The target was an antitoxin VbhA domain-containing protein from Nocardia.

Target sequence: MTEPLPISEEFPDLFDGVPEQEQEAVVQVLASHRLDGMTLTREIVAEAIGYATGELSEAEYDQRVADRAATERG

Starting antibody Fv, with heavy (HC) and light (LC) chains each numbered sequentially: VH: EVQLVQSGAEVKKPGESLRISCKGSGYSFTYAVFSWVRQMPGKGLEWMGRILLDDSETNYSPSFQGHVTLSADKSISTAYLQWSSLKASDTAIYYCARLPLGSIRPYQSWGQGTLVTVSS VL: DIQMTQSPSSLSASVGDRVTITCRASQSISFPVNWYQQKPGKAPKLLIYATNNLQSGVPSRFSGRLSGTDFTLTISSLQPEDFATYYCQQIYSFPRTFGQGTKVEIK

Here is the predicted structure of the unmutated complex.
Amino acid sequence: MTEPLPISEEFPDLFDGVPEQEQEAVVQVLASHRLDGMTLTREIVAEAIGYATGELSEAEYDQRVADRAATERG
Amino acid sequence: EVQLVQSGAEVKKPGESLRISCKGSGYSFTYAVFSWVRQMPGKGLEWMGRILLDDSETNYSPSFQGHVTLSADKSISTAYLQWSSLKASDTAIYYCARLPLGSIRPYQSWGQGTLVTVSS
Amino acid sequence: DIQMTQSPSSLSASVGDRVTITCRASQSISFPVNWYQQKPGKAPKLLIYATNNLQSGVPSRFSGRLSGTDFTLTISSLQPEDFATYYCQQIYSFPRTFGQGTKVEIK
């Protein structure tokens, strides 16, 4: 087997209790971004899960994404 | 807000070279994927390839591999699509599209398209 | 390469009709698919991302789902502004393949 581990197996504790539909959506979208060179950190995965499950509102999630990008811009 | 502005329409002859551009506004441009999409007259959308602006890594559709070159200049937030030798079959509208990385909510932006006409 | 086969190629329907457009993948595995609307002379517009997620600002009459190997876009009550061509795109692998398109015409 030469494929990398699924994201849910890289961060299994983050997916505990996440309904299968939300888990699949998060895993598939982030895997697509990884093919485009995105480095997936624990924080990025946790924030995506938080949005997918409704723990984070749309506005809260967008703010966290923006804050992460801003630290890259200095 | 990120907006994509493409270079103007081109009328060329077969065998000529051409480079068209897609310029983004906004500093989040650096952490994004730029894709190029061809639409031949009366036809559907065709994914040509994409470039990562940060390190210029590319991926080409096999249909376009070796025929076009994608490049970028992140200092001016611009992605390029280039032909070294145009064919009449390159007559089409070419769109650029930007997808920011880091969000599962896609904030895709599309350029207005560049019409390229190649005729003898 | 993953091929995306759209059906129908075109359709005519009346305002208020329910319209369903299907995109079938050459593989039977669930994966993310985007749906786009394109009006003549305009760039495509994203409607649905990751199979069933409605893009912000898109009317709720649009929905997407996966059933078996069939990805579907549904317009629950067709409106005059929905005259357009619709495309699916798989974003699972490279190349990021589009379907060939479905033109929706109002009778």
């Amino acid at each position: 087997m030469t494929e990398p581990l699924p994201i849910s197996e890289e961060f299994p504790d983050l997916f505990d209790g996440v309904p299968e539909q939300e888990q699949e959506a998060v895993v598939q979208v982030l895997a697509s971004h990884r093919l485009d060179g995105m480095t997936l950190t624990r924080e990025i995965v946790a924030e995506a899960i938080g949005y997918a499950t409704g723990e984070l509102s749309e506005a809260e999630y967008d703010q966290r994404v923006a804050d992460r990008a801003a630290t890259e811009r200095g | 807000e990120v907006q994509l502005v493409q270079s103007g329409a081109e009328v060329k002859k077969p065998g000529e070279s051409l480079r068209i551009s897609c310029k983004g506004s906004g500093y989040s441009f650096t952490y994004a994927v730029f894709s190029w999409v061809r639409q031949m007259p009366g036809k559907g959308l065709e994914w040509m390839g994409r470039i990562l602006l940060d390190d210029s890594e590319t991926n080409y559709s096999p249909s376009f591999q070796g025929h076009v070159t994608l490049s970028a200049d992140k200092s001016i937030s611009t992605a390029y699509l280039q032909w070294s030798s145009l064919k009449a079959s390159d007559t089409a509208i070419y769109y650029c599209a930007r997808l920011p990385l880091g969000s599962i909510r896609p904030y895709q932006s599309w350029g207005q398209g560049t019409l390229v006409t190649v005729s003898s | 390469d993953i091929q995306m086969t759209q059906s129908p190629s075109s359709l005519s329907a009346s305002v208020g009709d329910r319209v369903t457009i299907t995109c079938r993948a050459s593989q039977s595995i669930s994966f993310p698919v985007n749906w786009y609307q394109q009006k003549p002379g305009k760039a495509p517009k994203l409607l649905i991302y990751a199979t069933n997620n409605l893009q912000s600002g898109v009317p709720s009459r649009f929905s997407g789902r996966l059933s078996g190997t069939d990805f579907t876009l549904t317009i629950s009550s067709l409106q005059p502004e929905d005259f357009a061509t619709y495309y699916c795109q798989q974003i699972y692998s490279f190349p990021r393949t589009f379907g060939q398109g479905t033109k929706v015409e109002i009778k």

All structures and outcomes below were predicted rather than measured, and real binding may differ.

The first step was HC Pro100→Asp, in CDR-H3, where the proline only grazed target His33. Following this change, the complex was predicted to be more stable, and Asp100 was carried forward. The aspartate itself made little contact, but HC Leu101 now packed against target Met38, and LC Ser30 and LC Tyr49 hydrogen-bonded to target Gln28 and His33, respectively. Removing the proline's backbone constraint may have let the loop settle differently.

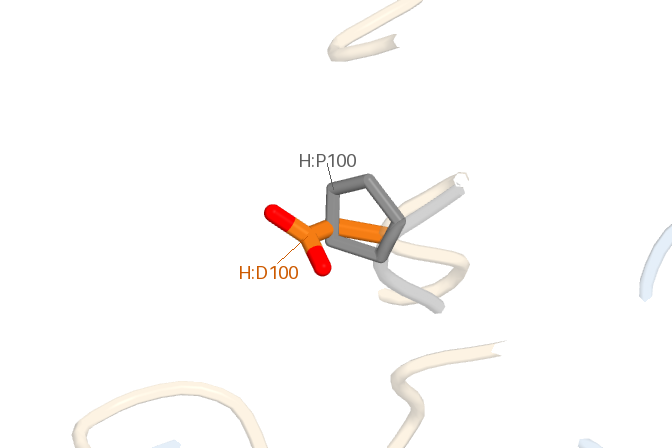
HC Pro100→Asp, with the old side chain gray and the new one orange; target residues, blue in these close-ups, are too distant to appear here. Here and below, any dashes link polar atoms that lie close in one sampled model; a bond that most other predictions lack is treated as absent in the text.

Next came HC Ser103→Thr + LC Thr51→Val. The serine lay against target Val65, while the threonine, in CDR-L2, brushed target Gln28. The pair seemed to help predicted binding, and both changes were kept. HC Thr103 still met Val65 and added a backbone hydrogen bond to target His33, whereas LC Val51 remained peripheral. Threonine's branched side chain may have steadied the loop, although neither change was tested alone.

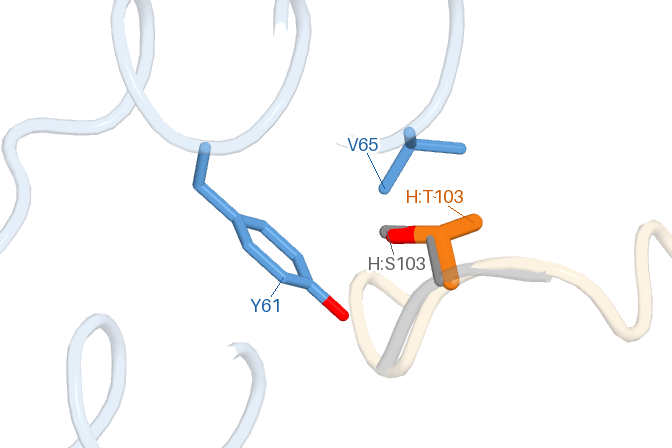
HC Ser103→Thr with target Tyr61 and Val65.

HC Leu101→Phe replaced a CDR-H3 residue nestled against target His33, Asp36 and Met38. Set against the best design so far, the variant was a much weaker predicted binder and was dropped. The ring lost Met38, and hydrogen bonds from HC Arg50, Gly102 and Tyr107 to the target disappeared. A larger, flat side chain probably fitted poorly here and displaced its neighbors.

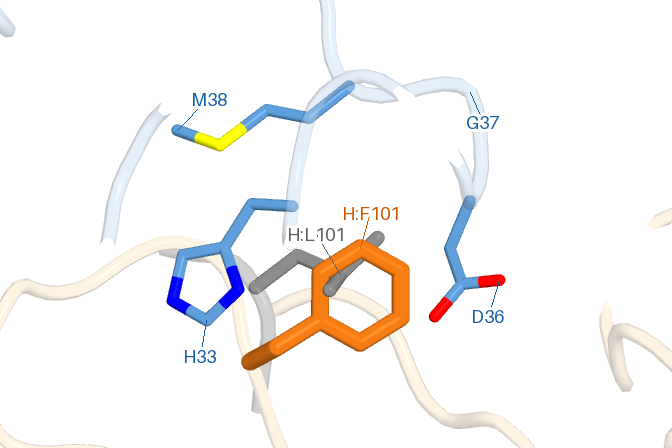
HC Leu101→Phe with target His33, Asp36, Gly37 and Met38.

The next step concerned HC Leu99→Thr + HC Ile104→Phe. Leu99 rested on target His33. Ile104 sat among target Val29, Leu30, Ala48, Tyr51 and Tyr61, with a backbone hydrogen bond to Tyr61. Predicted binding was about the same, and the pair was not adopted. Thr99 scarcely reached His33, while Phe104 traded Leu30 for target Val26 and lost the hydrogen bond. This hydrophobic pocket apparently accepted a ring, though the binder shifted its pose.

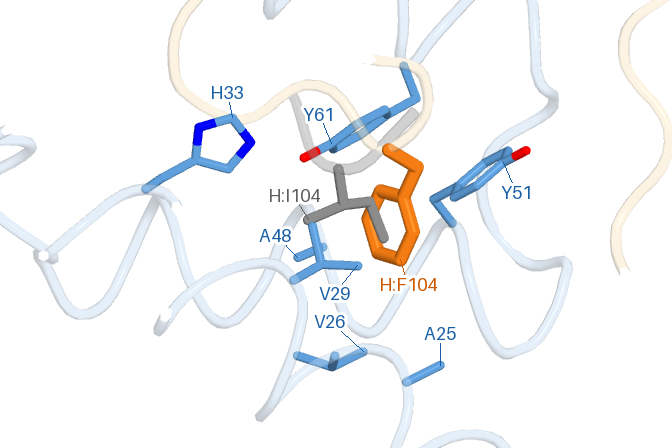
HC Ile104→Phe with target Val26, Val29, Ala48, Tyr51, Tyr61 and nearby residues.

In HC Gly102→Gln + LC Tyr92→Asp, the glycine had bonded through its backbone to target Arg68, and the CDR-L3 tyrosine had lightly touched target Leu35. Following these changes, the modelled complex was about equally stable, so neither was retained. HC Gln102 kept the bond and reached target Ala69, while LC Asp92 stayed marginal. A backbone interaction can survive a new side chain, which may explain the tolerance.

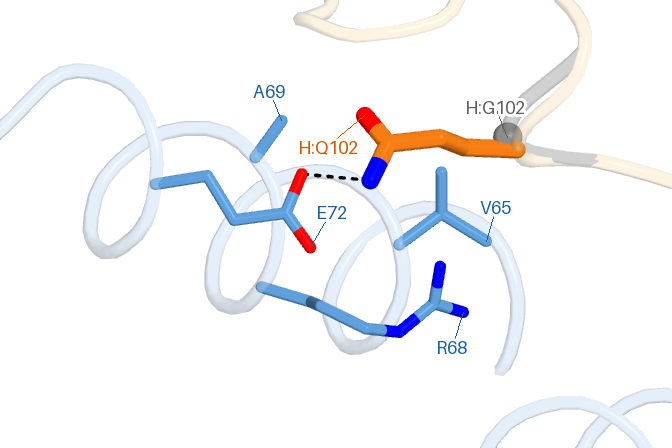
HC Gly102→Gln with target Val65, Arg68, Ala69 and Glu72.

HC Tyr31→Leu + HC Arg105→Gly followed. Tyr31, in CDR-H1, packed against target Met38. Arg105 lay along target Tyr51 and Tyr61, hydrogen-bonded to Tyr51, and formed salt bridges with target Glu58 and Asp62. The pair appeared to hurt predicted binding severely and was discarded. Leu31 had no consistent partner, and Gly105 only skimmed Tyr61. Losing an arginine that served both an aromatic and an acidic surface was the likelier cause, but its effect was not isolated.

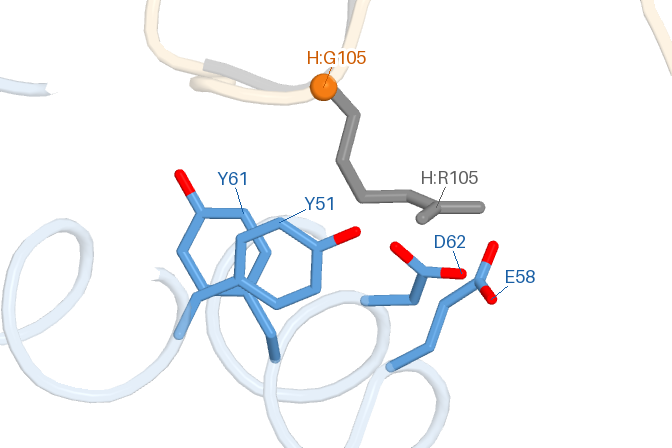
HC Arg105→Gly with target Tyr51, Glu58, Tyr61 and Asp62.

HC Arg50→His + LC Phe94→Lys altered two neighbors of target Asp36. The CDR-H2 arginine packed against it and hydrogen-bonded to its backbone, and the CDR-L3 phenylalanine covered both it and target Leu35. This variant was predicted to bind about as well as the best design so far, which stayed in place. HC His50 kept only the packing, and LC Lys94 instead bonded to the Leu35 backbone. This patch seemed to accept more than one arrangement of contacts.

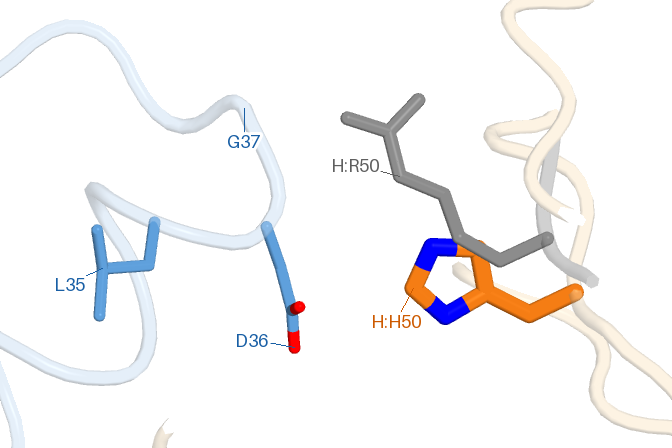
HC Arg50→His with target Leu35, Asp36 and Gly37.

Attention then moved to HC Ile104→Ser, at the residue filling the pocket lined by target Val29, Leu30, Ala48, Tyr51 and Tyr61. Predicted binding fell sharply, and the isoleucine stayed. Serine kept the backbone hydrogen bond to Tyr61 and added another, but lost all the pocket packing. Together with the tolerated phenylalanine, this suggested that the site needed nonpolar bulk, for which a hydrogen bond was no substitute.

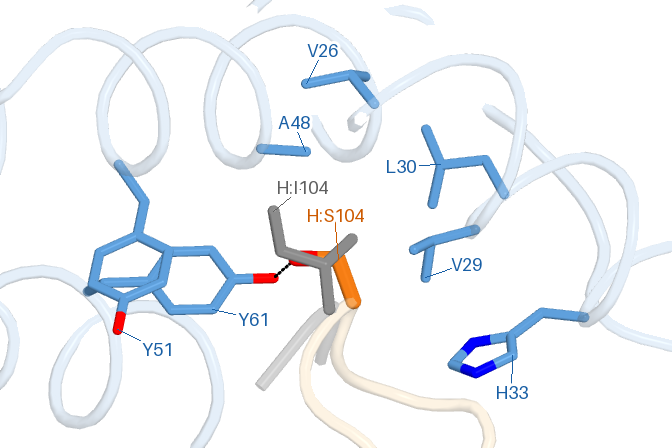
HC Ile104→Ser with target Val29, Leu30, Ala48, Tyr51, Tyr61 and nearby residues.

HC Tyr31→Ile + HC Leu99→Asn replaced residues resting on target Met38 and His33, respectively. Following the changes, the complex was predicted to be less stable, and both were rejected. Neither new side chain held a steady contact. HC Phe29 gained packing on target Val65 and Ala66, but this apparently did not offset the two vacated sites.

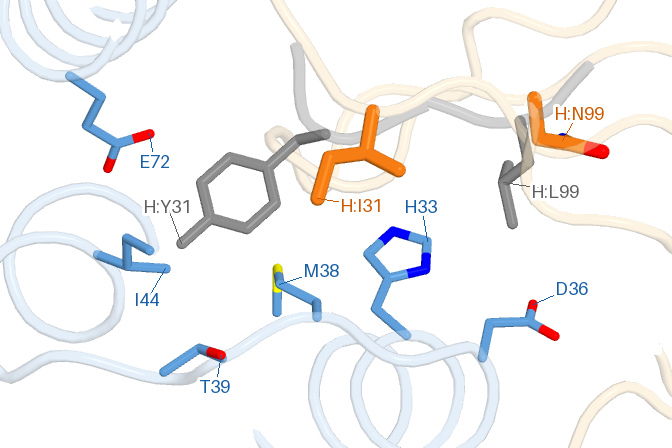
HC Tyr31→Ile + HC Leu99→Asn with target His33, Met38, Thr39 and nearby residues.

In HC Tyr31→Glu + HC Tyr107→Val, the first tyrosine had packed against target Met38 and the second, in CDR-H3, had hydrogen-bonded to target Asp62. The pair seemed to do little to predicted binding and was not kept. Glu31 retained Met38 and hydrogen-bonded to target Thr39, but lay near the like charge of target Glu72. Val107 lost contact. The new bonds may have balanced the repulsion and the loss at Asp62.

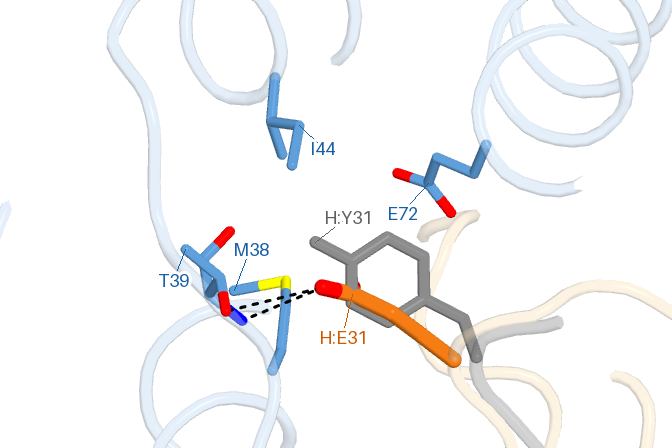
HC Tyr31→Glu with target Met38, Thr39, Ile44 and Glu72.

HC Gly102→Phe + LC Val51→Thr changed the glycine bonded to target Arg68 and restored the original residue where the valine grazed target Gln28. Compared with the best design so far, the variant was a weaker predicted binder and was set aside. HC Phe102 kept the backbone bond and packed on target Ala69 and Glu72, while LC Thr51 made no steady contact. Contacts with target Met38, Asp36 and Val29 were lost elsewhere. A rigid ring may have been harder to accommodate than the flexible glutamine.

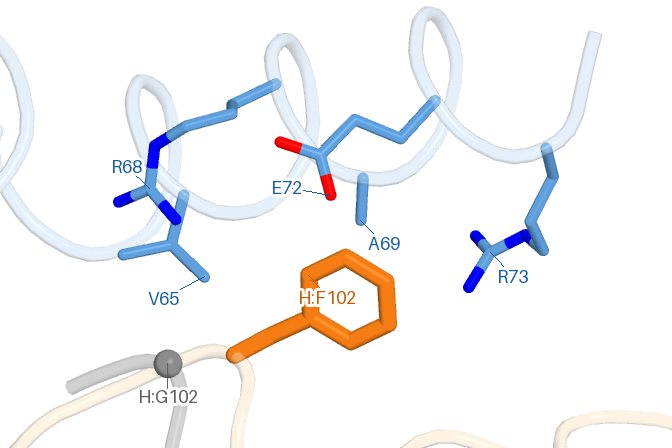
HC Gly102→Phe with target Arg68, Ala69, Glu72 and nearby residues.

The same reversion featured in HC Tyr107→Arg + LC Val51→Thr, where the tyrosine had hydrogen-bonded to target Asp62 and the valine had brushed target Gln28. Predicted binding improved, and this became the best design so far. HC Arg107 formed a salt bridge with Asp62, and the backbone bond to target His33 passed from HC Thr103 to HC Leu101. LC Thr51 again lacked a partner, so charge pairing was the more plausible source of the gain, though it was not tested separately.

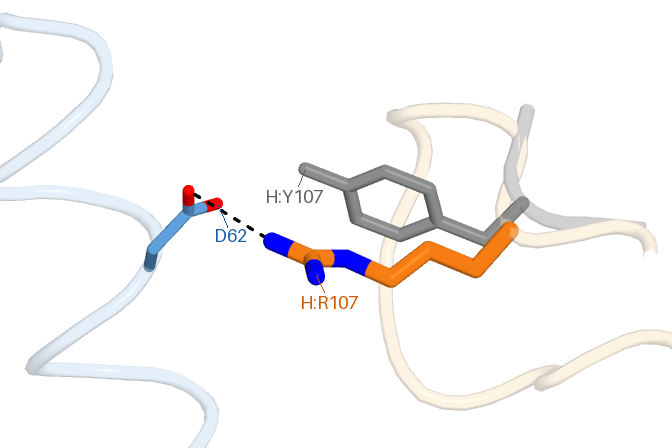
HC Tyr107→Arg with target Asp62.

LC Pro32→Phe + LC Asn53→Phe introduced two rings. The CDR-L1 proline had packed against target Gln28, and the CDR-L2 asparagine had no stable contact. Following these changes, the modelled complex was less stable, and neither was kept. LC Phe32 met target Ala31, Ser32 and Leu35, and LC Phe53 met target Ala25, Gln28 and Val29. However, HC Arg50 lost its salt bridge with target Asp36, and HC Thr30 its packing on target Glu72. Extra light-chain packing may have come at the heavy chain's expense.

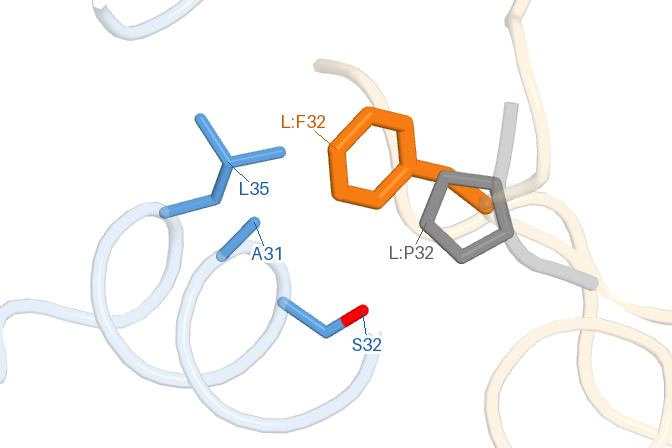
LC Pro32→Phe with target Ala31, Ser32 and Leu35, the old binder superimposed on the new pose.

Next was HC Tyr31→His + HC Arg107→Lys. Tyr31 now both packed on target Met38 and hydrogen-bonded to target Thr39, while Arg107 paired with target Asp62. The changes appeared to hurt predicted binding and were dropped. His31 only grazed target Glu72, and Lys107, despite its positive charge, made no lasting contact. Chemically similar replacements thus preserved neither set of interactions, perhaps because reach and geometry also mattered.

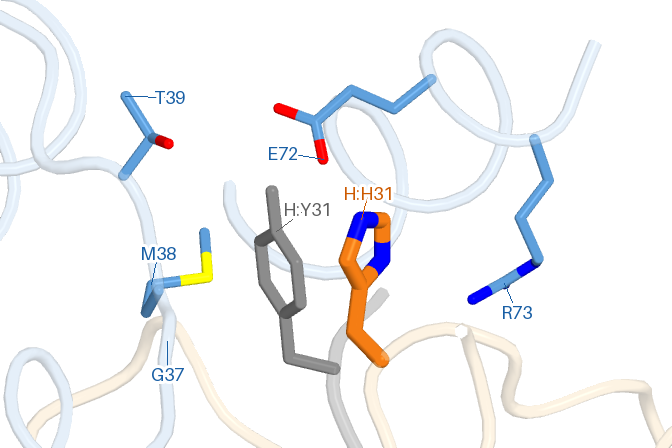
HC Tyr31→His with target Met38, Thr39, Glu72 and nearby residues.

HC Thr103→Gln + HC Arg107→Tyr replaced the residues contacting target Val65 and Asp62, respectively. The variant was predicted to bind far more weakly than the best design so far and was rejected. Gln103 kept Val65, reached target Tyr61 and made a backbone bond to target His33, but Tyr107 did not engage. Packing on target Asp36, Gly37 and Met38 was lost elsewhere. Since tyrosine had served at 107 in earlier designs, the longer glutamine may have contributed by shifting the loop.

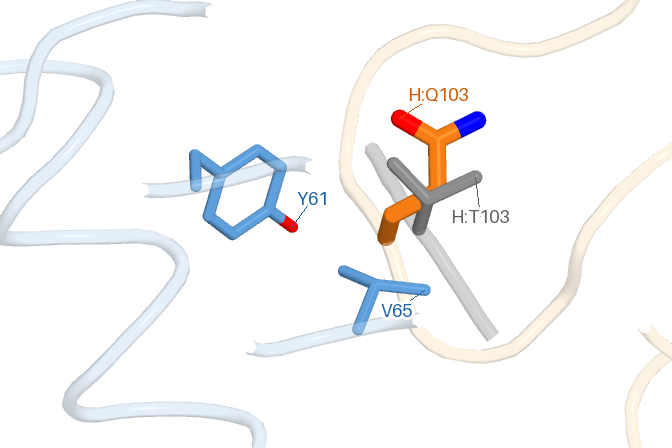
HC Thr103→Gln with target Tyr61 and Val65.

Another step combined HC Arg107→Ser + LC Pro32→Phe, at the residues contacting target Asp62 and Gln28, respectively. Predicted binding was essentially unchanged, and the pair was not adopted. HC Ser107 made no steady contact, while LC Phe32 again packed on target Ala31, Ser32 and Leu35, and HC Arg50 again lost its salt bridge. The new packing may have compensated. The Arg107 salt bridge was therefore not indispensable in the model, and LC Phe32 was not always costly.

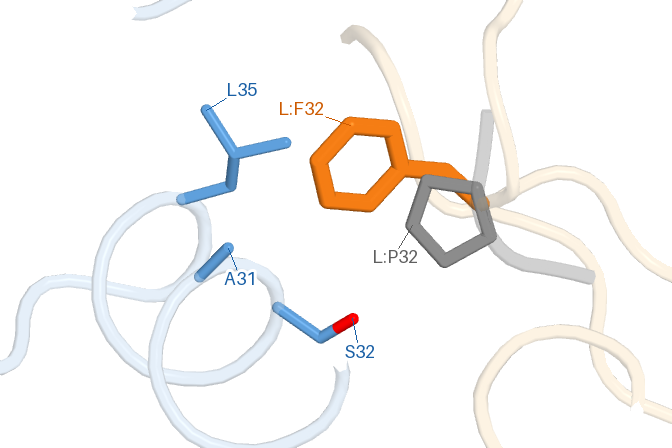
LC Pro32→Phe with target Ala31, Ser32 and Leu35, the old binder overlaid on the new pose.

In HC Leu101→Phe + LC Thr51→Asn, the leucine had packed against target His33, Asp36 and Met38 and made a backbone bond to His33. The threonine had no steady partner. Following the changes, the complex was predicted to be much less stable, and both were discarded. HC Phe101 touched all three residues but lost the bond, and HC Tyr31 and Arg50 lost packing nearby. LC Asn51 only skimmed target Gln28. Phenylalanine at 101 had been similarly costly alone, making it the probable cause.

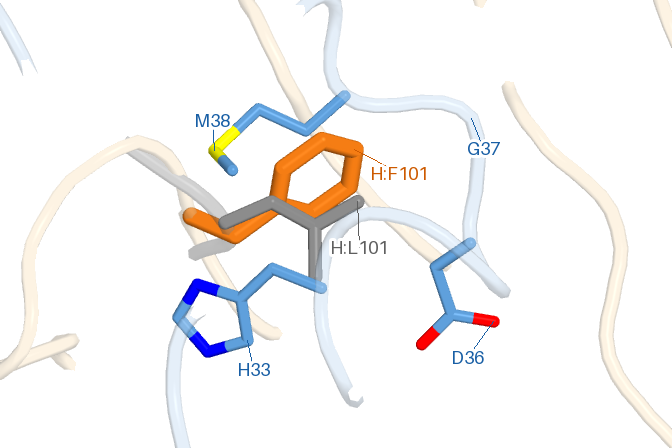
HC Leu101→Phe with target His33, Asp36, Gly37 and Met38.

The best design overall carried HC Pro100→Asp + HC Ser103→Thr + HC Tyr107→Arg, with the light chain back at its starting sequence. It was predicted to bind far better than the starting design, and its interface was modelled with confidence.

Final sequences: VH: EVQLVQSGAEVKKPGESLRISCKGSGYSFTYAVFSWVRQMPGKGLEWMGRILLDDSETNYSPSFQGHVTLSADKSISTAYLQWSSLKASDTAIYYCARLDLGTIRPRQSWGQGTLVTVSS VL: DIQMTQSPSSLSASVGDRVTITCRASQSISFPVNWYQQKPGKAPKLLIYATNNLQSGVPSRFSGRLSGTDFTLTISSLQPEDFATYYCQQIYSFPRTFGQGTKVEIK

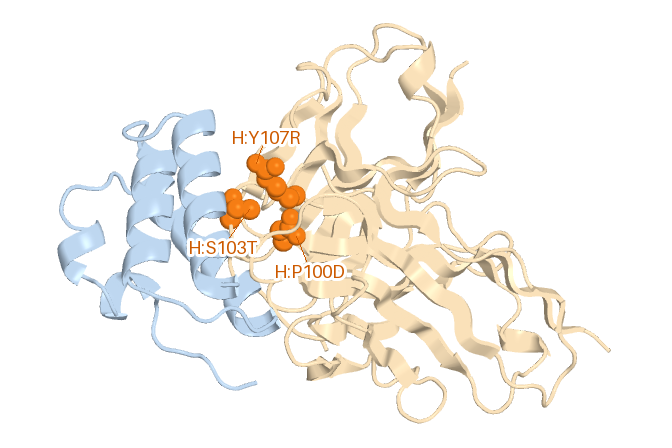
The final complex, with the target pale blue, the binder pale orange and the side chains that differ from the start as orange spheres.

Overall, the predictions favored an interface built around CDR-H3. HC position 104 needed a large hydrophobic side chain for the pocket formed by target Val29, Leu30, Ala48, Tyr51 and Tyr61, and HC position 101 needed leucine rather than phenylalanine against target His33, Asp36 and Met38. Arginine at HC 105 suited the tyrosines and the acidic Glu58 and Asp62 of the target, with a second arginine at HC 107 useful but replaceable. Aspartate was preferred to proline at HC 100, and compact residues served well at HC 102 and 103.

Around this core, the predictions favored a residue at HC 31 able to reach target Met38 and Thr39, as tyrosine and glutamate did. HC Arg50 and LC Arg96 paired with target Asp36, while LC Tyr49, Ile91 and Phe94 held the target helix from Val29 to Asp36, although HC 50 and LC 94 tolerated a joint change. The clearest things to avoid were a small polar residue at HC 104 and phenylalanine at HC 101. On evidence from paired changes only, the predictions also disfavored glycine at HC 105, phenylalanine at HC 102, glutamine at HC 103, and added bulk that gained local contacts while loosening established ones.